# Residue substitutions in a minibinder against an HTH gntR-type domain-containing protein

The target was an HTH gntR-type domain-containing protein from Sphingomonadales.

Target sequence: MIMEGAWPPGERLEALRIADEFGVSMTPVRDSLNLLSGARLVDLKPGEGYRMARIDEQGLRDLLGVESALLEFAIESGPACVQPATAKAAASGYADRVALLFEGIAARAENAALTETLRSLGDRLHAIRQLEPRAIPEAMHELAELERLAADRDPALRAAFFSYYDKRRETAPILIRLLQ

Starting minibinder sequence: MRKAIEKLLSFVEQFPNRRYVAKMAVILLKAYKEEHGGDVDEFIDEFSEMARNGASKEEVEELLRRLKEYTR

Computed backbone of the complex, before any changes:
């Protein structure tokens, strides 16, 4: 079901119409759309204008692979400074809880570039994350276990994330179908 | 401006990163203030903090609703 005012994947974003609706000139609207384009959340193509970003199955697999590798690096870097993701997660939905968990794990490396890169990947994967509970019945239980393992500094965390990513790769065709 | 706020509210669920909703709000509120005036500095400051530090879905929705109420 398409929500009122929503912009589904691939939807055209017309700067003039948006400017009229906001009561501003086109310049700040283009600034906003260019911000999203730099983050890879909006596509800008010459002669075609702005569109909501699309992701296909191979693109999803590629993003999951890089994210997995960077999380593994963060886990292995393991400094003492860990910010528990669970305090805020009690009030958040699934996708937001995953984002908080990953942010806490990334902080272990004390590496701003790693944190920024994982955040960017999470931004691009957020819509897929929102669909995971529909495609993966055990997703909520799995997340609770990952949160516990991370909080306890349990050495099983790395293996648990291998299973997490195996499941997402296996489910990728379904996730892409639900997104579309 | 009321339509603008409704559009931002519709994005919060669908947009993957609430920092970008907050950044868009800052850009658009500054532009609106320059064109039409109005005392929106408190909202610009709050959205700017959300853009820097992140915010939950609920926090962004609440601030947008406060802005919508303020502009009635």
């Amino acid at each position: 079901m398409i929500m009122e005012g929503a912009w589904p994947p691939g939807e055209r974003l017309e700067a003039l119409r948006i400017a009229d609706e906001f009561g501003v000139s086109m310049t700040p609207v283009r600034d906003s759309l260019n911000l999203l384009s730099g983050a890879r959340l909006v596509d800008l193509k010459p002669g075609e204008g702005y569109r909501m970003a699309r992701i296909d199955e191979q693109g999803l697999r590629d993003l999951l692979g890089v994210e997995s590798a960077l999380l593994e690096f963060a886990i292995e870097s393991g400094p003492a400074c860990v910010q528990p993701a669970t305090a805020k997660a009690a009030a958040s939905g699934y996708a937001d809880r995953v984002a908080l968990l990953f942010e806490g794990i990334a902080a272990r490396a004390e590496n701003a570039a790693l944190t920024e890169t994982l955040r960017s990947l999470g931004d691009r994967l957020h819509a897929i994350r929102q669909l995971e509970p529909r495609a993966i019945p055990e997703a909520m239980h799995e997340l609770a276990e990952l949160e516990r393992l991370a909080a306890d500094r349990d050495p099983a965390l790395r293996a648990a994330f291998f299973s997490y990513y195996d499941k997402r790769r296996e489910t990728a065709p379904i996730l892409i179908r639900l997104l579309q | 401006m009321r339509k603008a706020i409704e559009k931002l509210l519709s994005f919060v669920e669908q947009f993957p990163n609430r920092r970008y909703v907050a950044k868009m709000a800052v850009i658009l509120l500054k532009a609106y203030k320059e064109e039409h005036g109005g005392d929106v500095d408190e909202f610009i400051d709050e959205f700017s903090e959300m853009a820097r530090n992140g915010a939950s879905k609920e926090e962004v929705e609440e601030l947008l609703r406060r802005l919508k109420e303020y502009t009635r």

Every structure below was predicted, and every outcome was computed from the interfaces in those predictions; nothing was measured.

## Round 1: p.Tyr20Phe/p.Glu59Ile

The first round combined p.Tyr20Phe in helix 2 with p.Glu59Ile in helix 4. Predicted binding was reduced. In the starting design, the incumbent here, Tyr20 lay against target Leu35, Leu36, Ala39 and Leu41, whereas Phe20 kept only Leu36. Glu59 had formed a salt bridge with target Lys88, which uncharged Ile could not replace. Either loss may have contributed, and the pair cannot be separated.

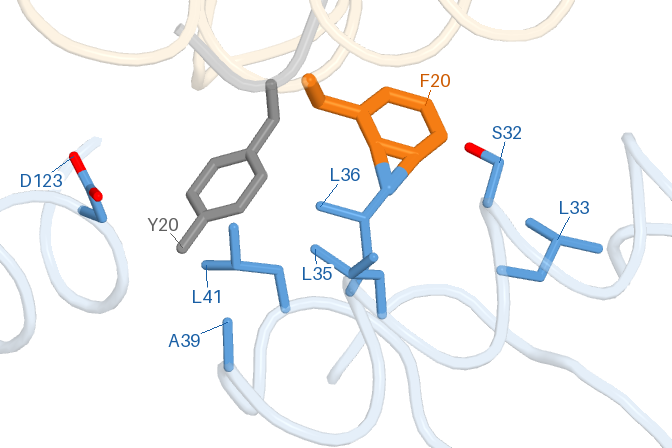
Close-up of p.Tyr20Phe, with the old side chain in gray, the new one in orange and target residues, including Leu35, Leu36, Ala39 and Leu41, in blue. Only one of the repeated predictions is pictured each time, with dashes for its possible hydrogen bonds; the description keeps to bonds found in a majority of the models.

## Round 2: p.Tyr20Leu/p.Lys23Ile

Two neighboring helix 2 positions changed together, p.Tyr20Leu and p.Lys23Ile. The pair was expected to reduce affinity greatly. Leu20 touched target Leu35 but lost Leu36, Ala39 and Leu41, probably because it is smaller than Tyr and has no ring. Residue 23 met Leu35 both before and after, so its contacts said little about its share of the loss.

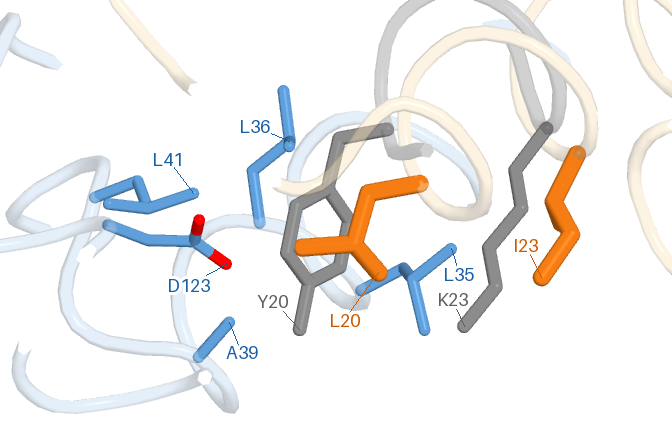
Close-up of p.Tyr20Leu/p.Lys23Ile beside target Leu35, Leu36, Ala39, Leu41 and Asp123.

## Round 3: p.Glu13Asn/p.Leu28Phe

Here p.Glu13Asn, near the end of helix 1, was joined to p.Leu28Phe in helix 2. Predicted binding was greatly improved, and the double variant became the incumbent. The backbone of residue 13 had hydrogen-bonded to target Gln130; with Asn it also reached His126. Phe28 kept Phe22 and Pro28 of the target but gave up Val29. An aromatic side chain plausibly suited that nonpolar patch, though this round alone could not divide the credit.

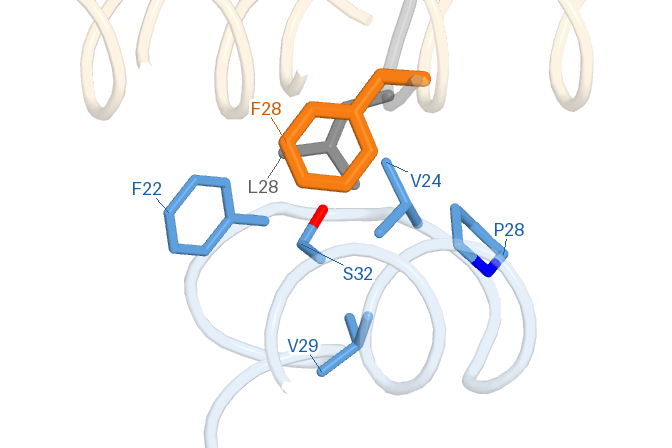
Close-up of p.Leu28Phe beside target Phe22, Val24, Pro28, Val29 and Ser32.

## Round 4: p.Lys23Met

The single substitution p.Lys23Met, in helix 2, was expected to reduce affinity greatly. The contacts at the site did not explain this, since Lys and Met both rested against target Leu35. The differences lay in helix 1, where binder Lys3 left target Phe22 and Gly23 for Glu21, and Ala4 lost its backbone hydrogen bond with Phe22.

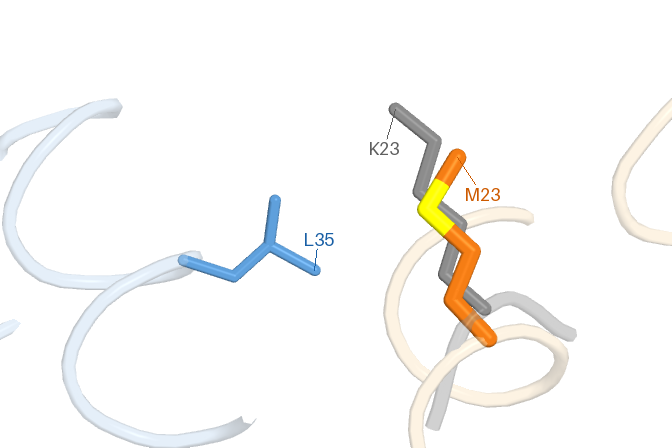
Close-up of p.Lys23Met beside target Leu35.

## Round 5: p.Ile27Gln/p.Arg52Glu

This round paired p.Ile27Gln in helix 2 with p.Arg52Glu in helix 3. Predicted binding was reduced. Ile27 had lain against target Pro28 and Asp31; Gln27 kept Asp31, lost Pro28 and picked up Leu35. A polar side chain was probably a poorer partner for this largely nonpolar surface. Arg52 had made no steady contact, and Glu52 came only marginally near target Arg119, so its part remained unclear.

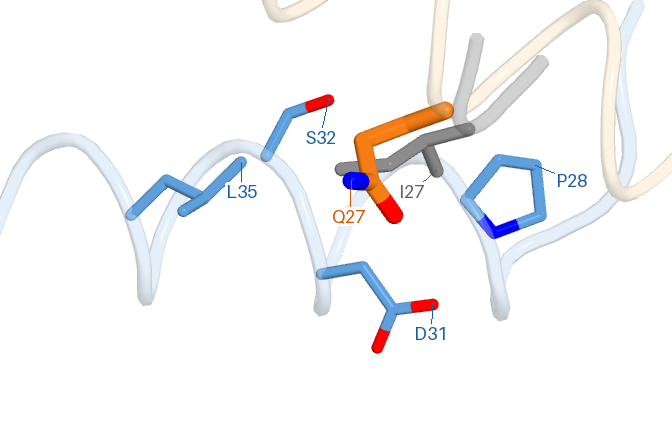
Close-up of p.Ile27Gln beside target Pro28, Asp31, Ser32 and Leu35.

## Round 6: p.Phe28Leu

With Asn13 left in place, p.Phe28Leu restored the original helix 2 residue. The reversal was expected to reduce affinity greatly, which tied a large part of the round 3 gain to Phe28. Leu28 touched target Phe22, Pro28 and also Val29, so the number of neighbors did not account for the result. Loss of the larger aromatic surface is a likelier reason, although the predicted pose also shifted and helix 1 rearranged.

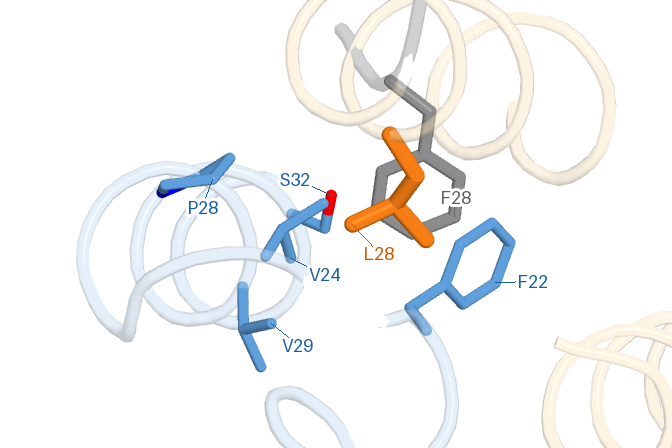
Close-up of p.Phe28Leu beside target Phe22, Val24, Pro28, Val29 and Ser32.

## Round 7: p.Phe15Gln

In the loop after helix 1, p.Phe15Gln left predicted binding greatly reduced. Phe15 had sat against target Leu36 and Leu41, and Gln15 held no steady contact. A polar side chain was likely ill suited to those two leucines. Nearby, the side chain of binder Gln14 also lost its hydrogen bond to the backbone of target Trp7.

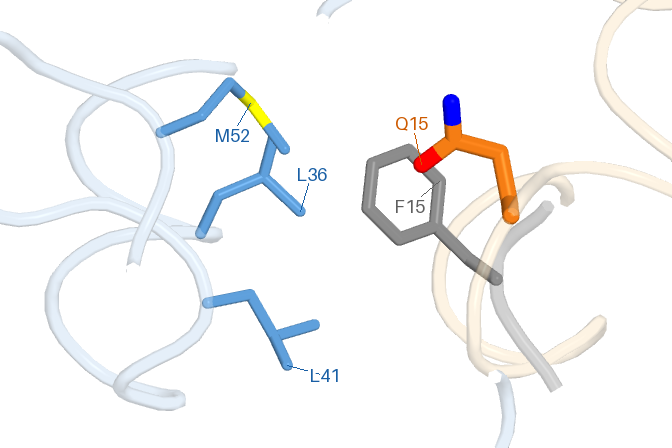
Close-up of p.Phe15Gln beside target Leu36, Leu41 and Met52.

## Round 8: p.Tyr20His/p.Lys57Glu

Helix 2 received p.Tyr20His and helix 4 received p.Lys57Glu. Together they were expected to reduce affinity greatly. In the incumbent, Tyr20 touched target Leu35, Leu36, Ala39 and Leu41 and hydrogen-bonded to Asp123; His20 kept the nonpolar neighbors but lost Asp123. Glu57 brought a negative charge close to target Asp96, where repulsion was likely. The two effects could not be told apart.

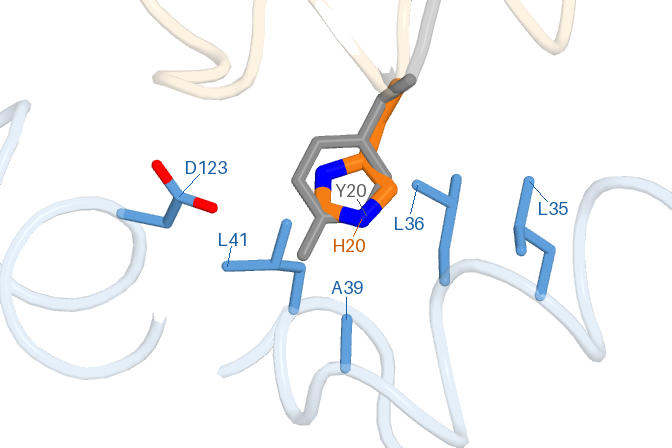
Close-up of p.Tyr20His beside target Leu35, Leu36, Ala39, Leu41 and Asp123.

## Round 9: p.Phe15Ala

At the same loop position, p.Phe15Ala greatly reduced predicted binding. Ala15 is nonpolar, but it gave up target Leu36 and Leu41 and made only a slight contact with His126. Its side chain was probably too small to fill the space left by Phe.

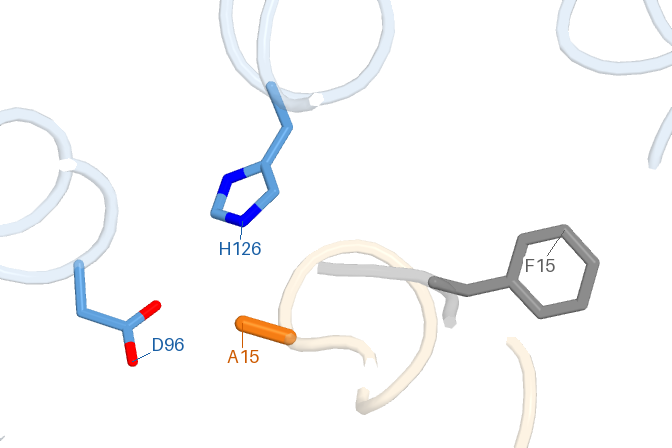
Close-up of p.Phe15Ala, with the old binder laid onto the new pose, beside target Asp96 and His126.

## Round 10: p.Phe15Tyr

The closest relative of Phe tested at this position, p.Phe15Tyr, was also expected to reduce affinity greatly. Tyr15 left target Leu36 and Leu41 and only grazed Met52 and His126. Its ring was retained, so the added polar hydroxyl was probably unwelcome beside the leucines. Tyr20 of the binder lost its hydrogen bond to Asp123 as well.

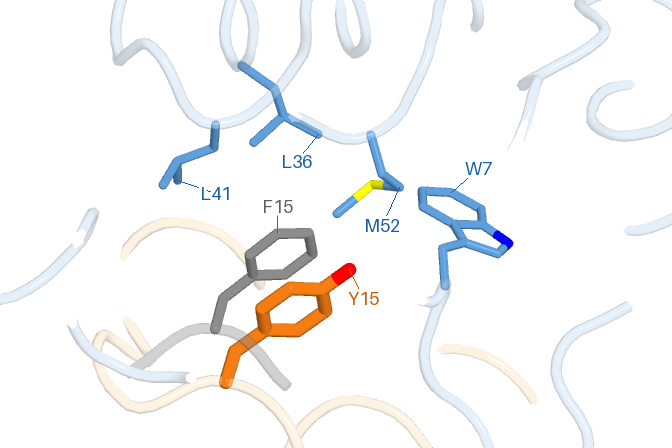
Close-up of p.Phe15Tyr beside target Trp7, Leu36, Leu41 and Met52.

## Round 11: p.Phe15Gln/p.Ser56Thr

In this round p.Phe15Gln returned alongside p.Ser56Thr, a loop substitution. Predicted binding was again greatly reduced. Gln15 lost both target leucines and met Trp7 only weakly, in keeping with the polar mismatch inferred earlier. Ser56 had no steady contact, and Thr56 came only lightly against Ala91, which offered little to offset that loss.

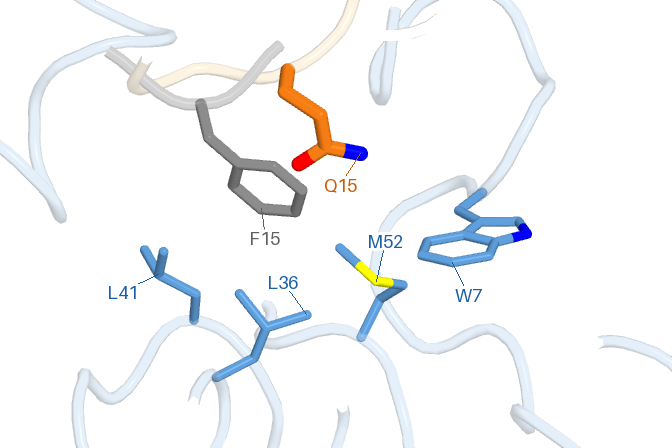
Close-up of p.Phe15Gln beside target Trp7, Leu36, Leu41 and Met52.

## Round 12: p.Ala4Trp

Near the start of helix 1, p.Ala4Trp was expected to enhance affinity, and it was carried forward as the new incumbent. Residue 4 kept its backbone hydrogen bond with target Phe22 and its contact with that side chain, while Trp4 also reached Val24. The larger aromatic surface probably covered more of this nonpolar patch. As a single substitution, it could be credited with the gain.

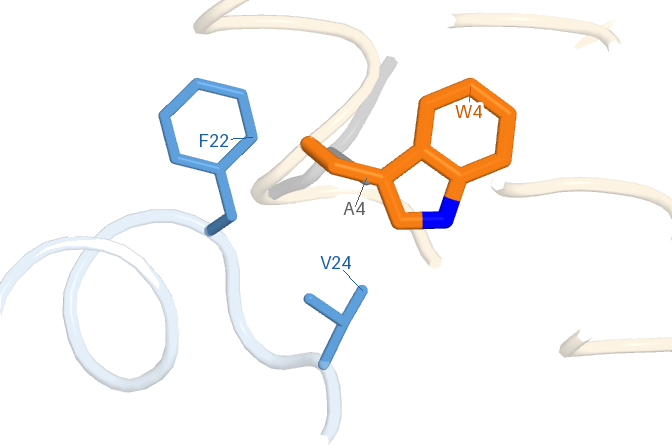
Close-up of p.Ala4Trp beside target Phe22 and Val24.

## Round 13: p.Gln14Asp/p.Tyr20His

The pair p.Gln14Asp, in helix 1, and p.Tyr20His, in helix 2, reduced predicted binding. The Gln14 side chain had hydrogen-bonded to the backbone of target Ala6 and Trp7; the shorter, charged Asp14 made neither bond and only skimmed His126. His20 stayed near Leu36, Leu41 and Asp123 but lost Ala39 and the hydrogen bond to Asp123. Both changes may have contributed.

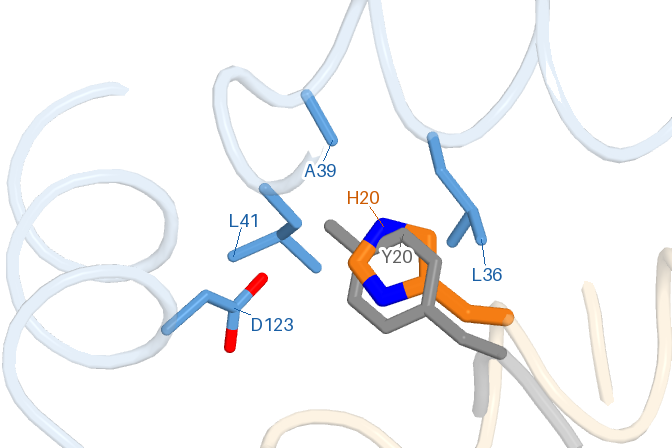
Close-up of p.Tyr20His beside target Leu36, Ala39, Leu41 and Asp123.

## Round 14: p.Lys3Arg/p.Lys23Tyr

With p.Lys3Arg in helix 1 and p.Lys23Tyr in helix 2, predicted binding was essentially unchanged, and the incumbent stayed. Arg3 preserved the positive charge, the side-chain hydrogen bond to the backbone of target Asp20 and the contact with Phe22, losing only Gly23. Tyr23 still lay against Leu35. The main contacts at both sites therefore survived.

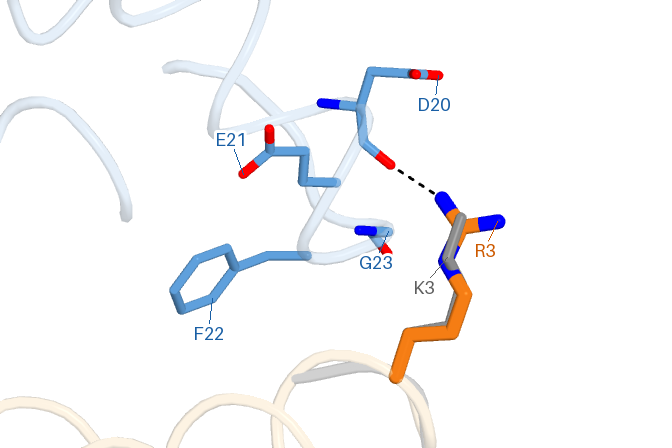
Close-up of p.Lys3Arg beside target Asp20, Glu21, Phe22 and Gly23.

## Round 15: p.Phe15Gln

Now tested with Trp4 present, p.Phe15Gln was expected to reduce affinity greatly. Gln15 again left target Leu36 and Leu41, touching Ile2, His126 and Gln130 only slightly, and the predicted pose shifted. The polar replacement apparently remained unsuitable in the new background.

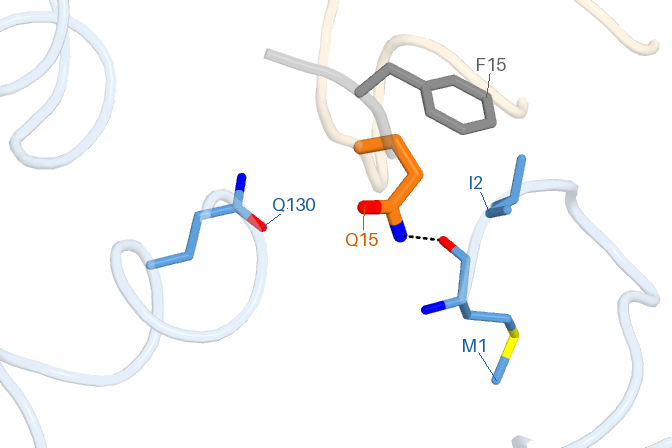
Close-up of p.Phe15Gln, with the old binder laid onto the new pose, beside target Met1, Ile2 and Gln130.

## Round 16: p.Arg18Pro

In the loop before helix 2, p.Arg18Pro reduced predicted binding. Arg18 had formed a salt bridge with target Asp96, and uncharged Pro18 made no steady contact. Loss of that charge pairing is a plausible reason, although Gln14 also lost its hydrogen bond to the backbone of Trp7.

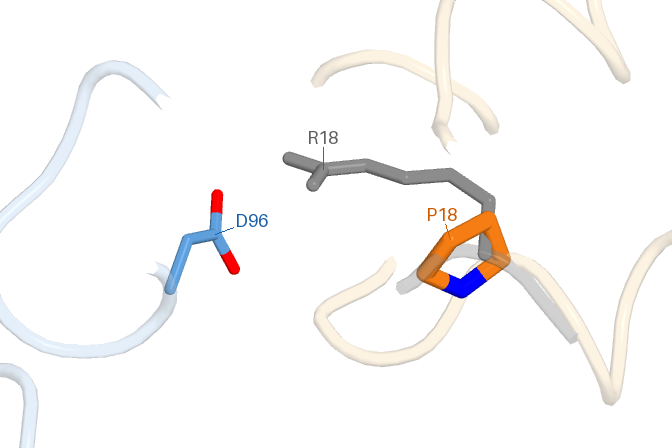
Close-up of p.Arg18Pro beside target Asp96.

## Round 17: p.Ser56Thr

On its own, p.Ser56Thr left predicted binding essentially unchanged. Ser56 had no steady target contact, and Thr56 only brushed Lys88. This small change at the edge of the interface apparently mattered little.

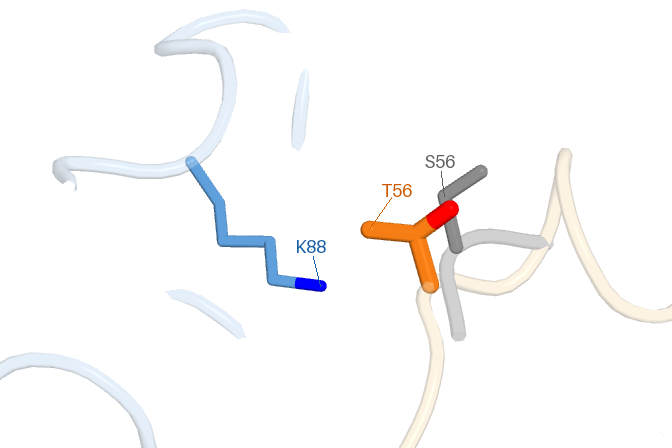
Close-up of p.Ser56Thr beside target Lys88.

## The overall best design

The best design was the round 12 incumbent, carrying p.Ala4Trp/p.Glu13Asn/p.Leu28Phe. Its predicted binding was greatly improved over the starting design.

Best design sequence: MRKWIEKLLSFVNQFPNRRYVAKMAVIFLKAYKEEHGGDVDEFIDEFSEMARNGASKEEVEELLRRLKEYTR

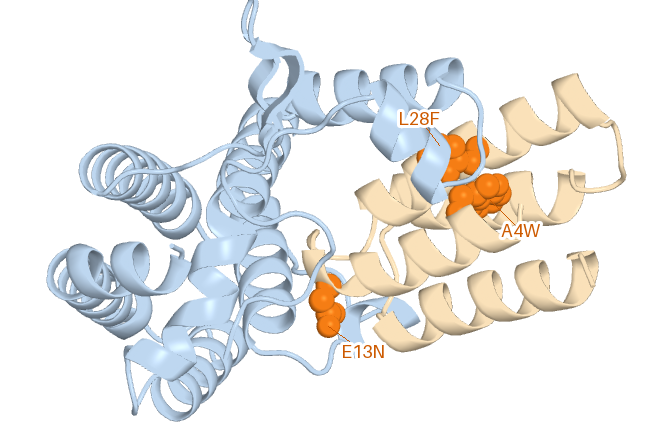
The whole final complex, with the target in pale blue, the binder in pale orange and the side chains that differ from the start as orange spheres.

## What this target wants from a binder

The predictions favored large aromatic side chains at binder positions 4 and 28, where Trp4 and Phe28 met target Phe22 and Val24, and Phe28 also met Pro28. Position 15 called for Phe against Leu36 and Leu41: Gln, Ala and Tyr all failed to hold that place, so both size and a nonpolar surface seemed to matter.

Tyr was favored at position 20, beside Leu36, Ala39, Leu41 and Asp123. Phe, Leu and His all accompanied losses, but always with a second substitution, so that preference is less certain. The same doubt applies to keeping nonpolar Ile27 near Pro28 and Gln14 near the backbone of Ala6 and Trp7.

A positive charge at position 18 was favored opposite Asp96, while a negative one nearby, as with Glu57, is best avoided. Position 3 appeared to accept Lys or Arg. Position 23 gave no simple rule: Met was unfavorable, Ile accompanied a loss, and Tyr was tolerated alongside Arg3. The separate value of Asn13 was never isolated.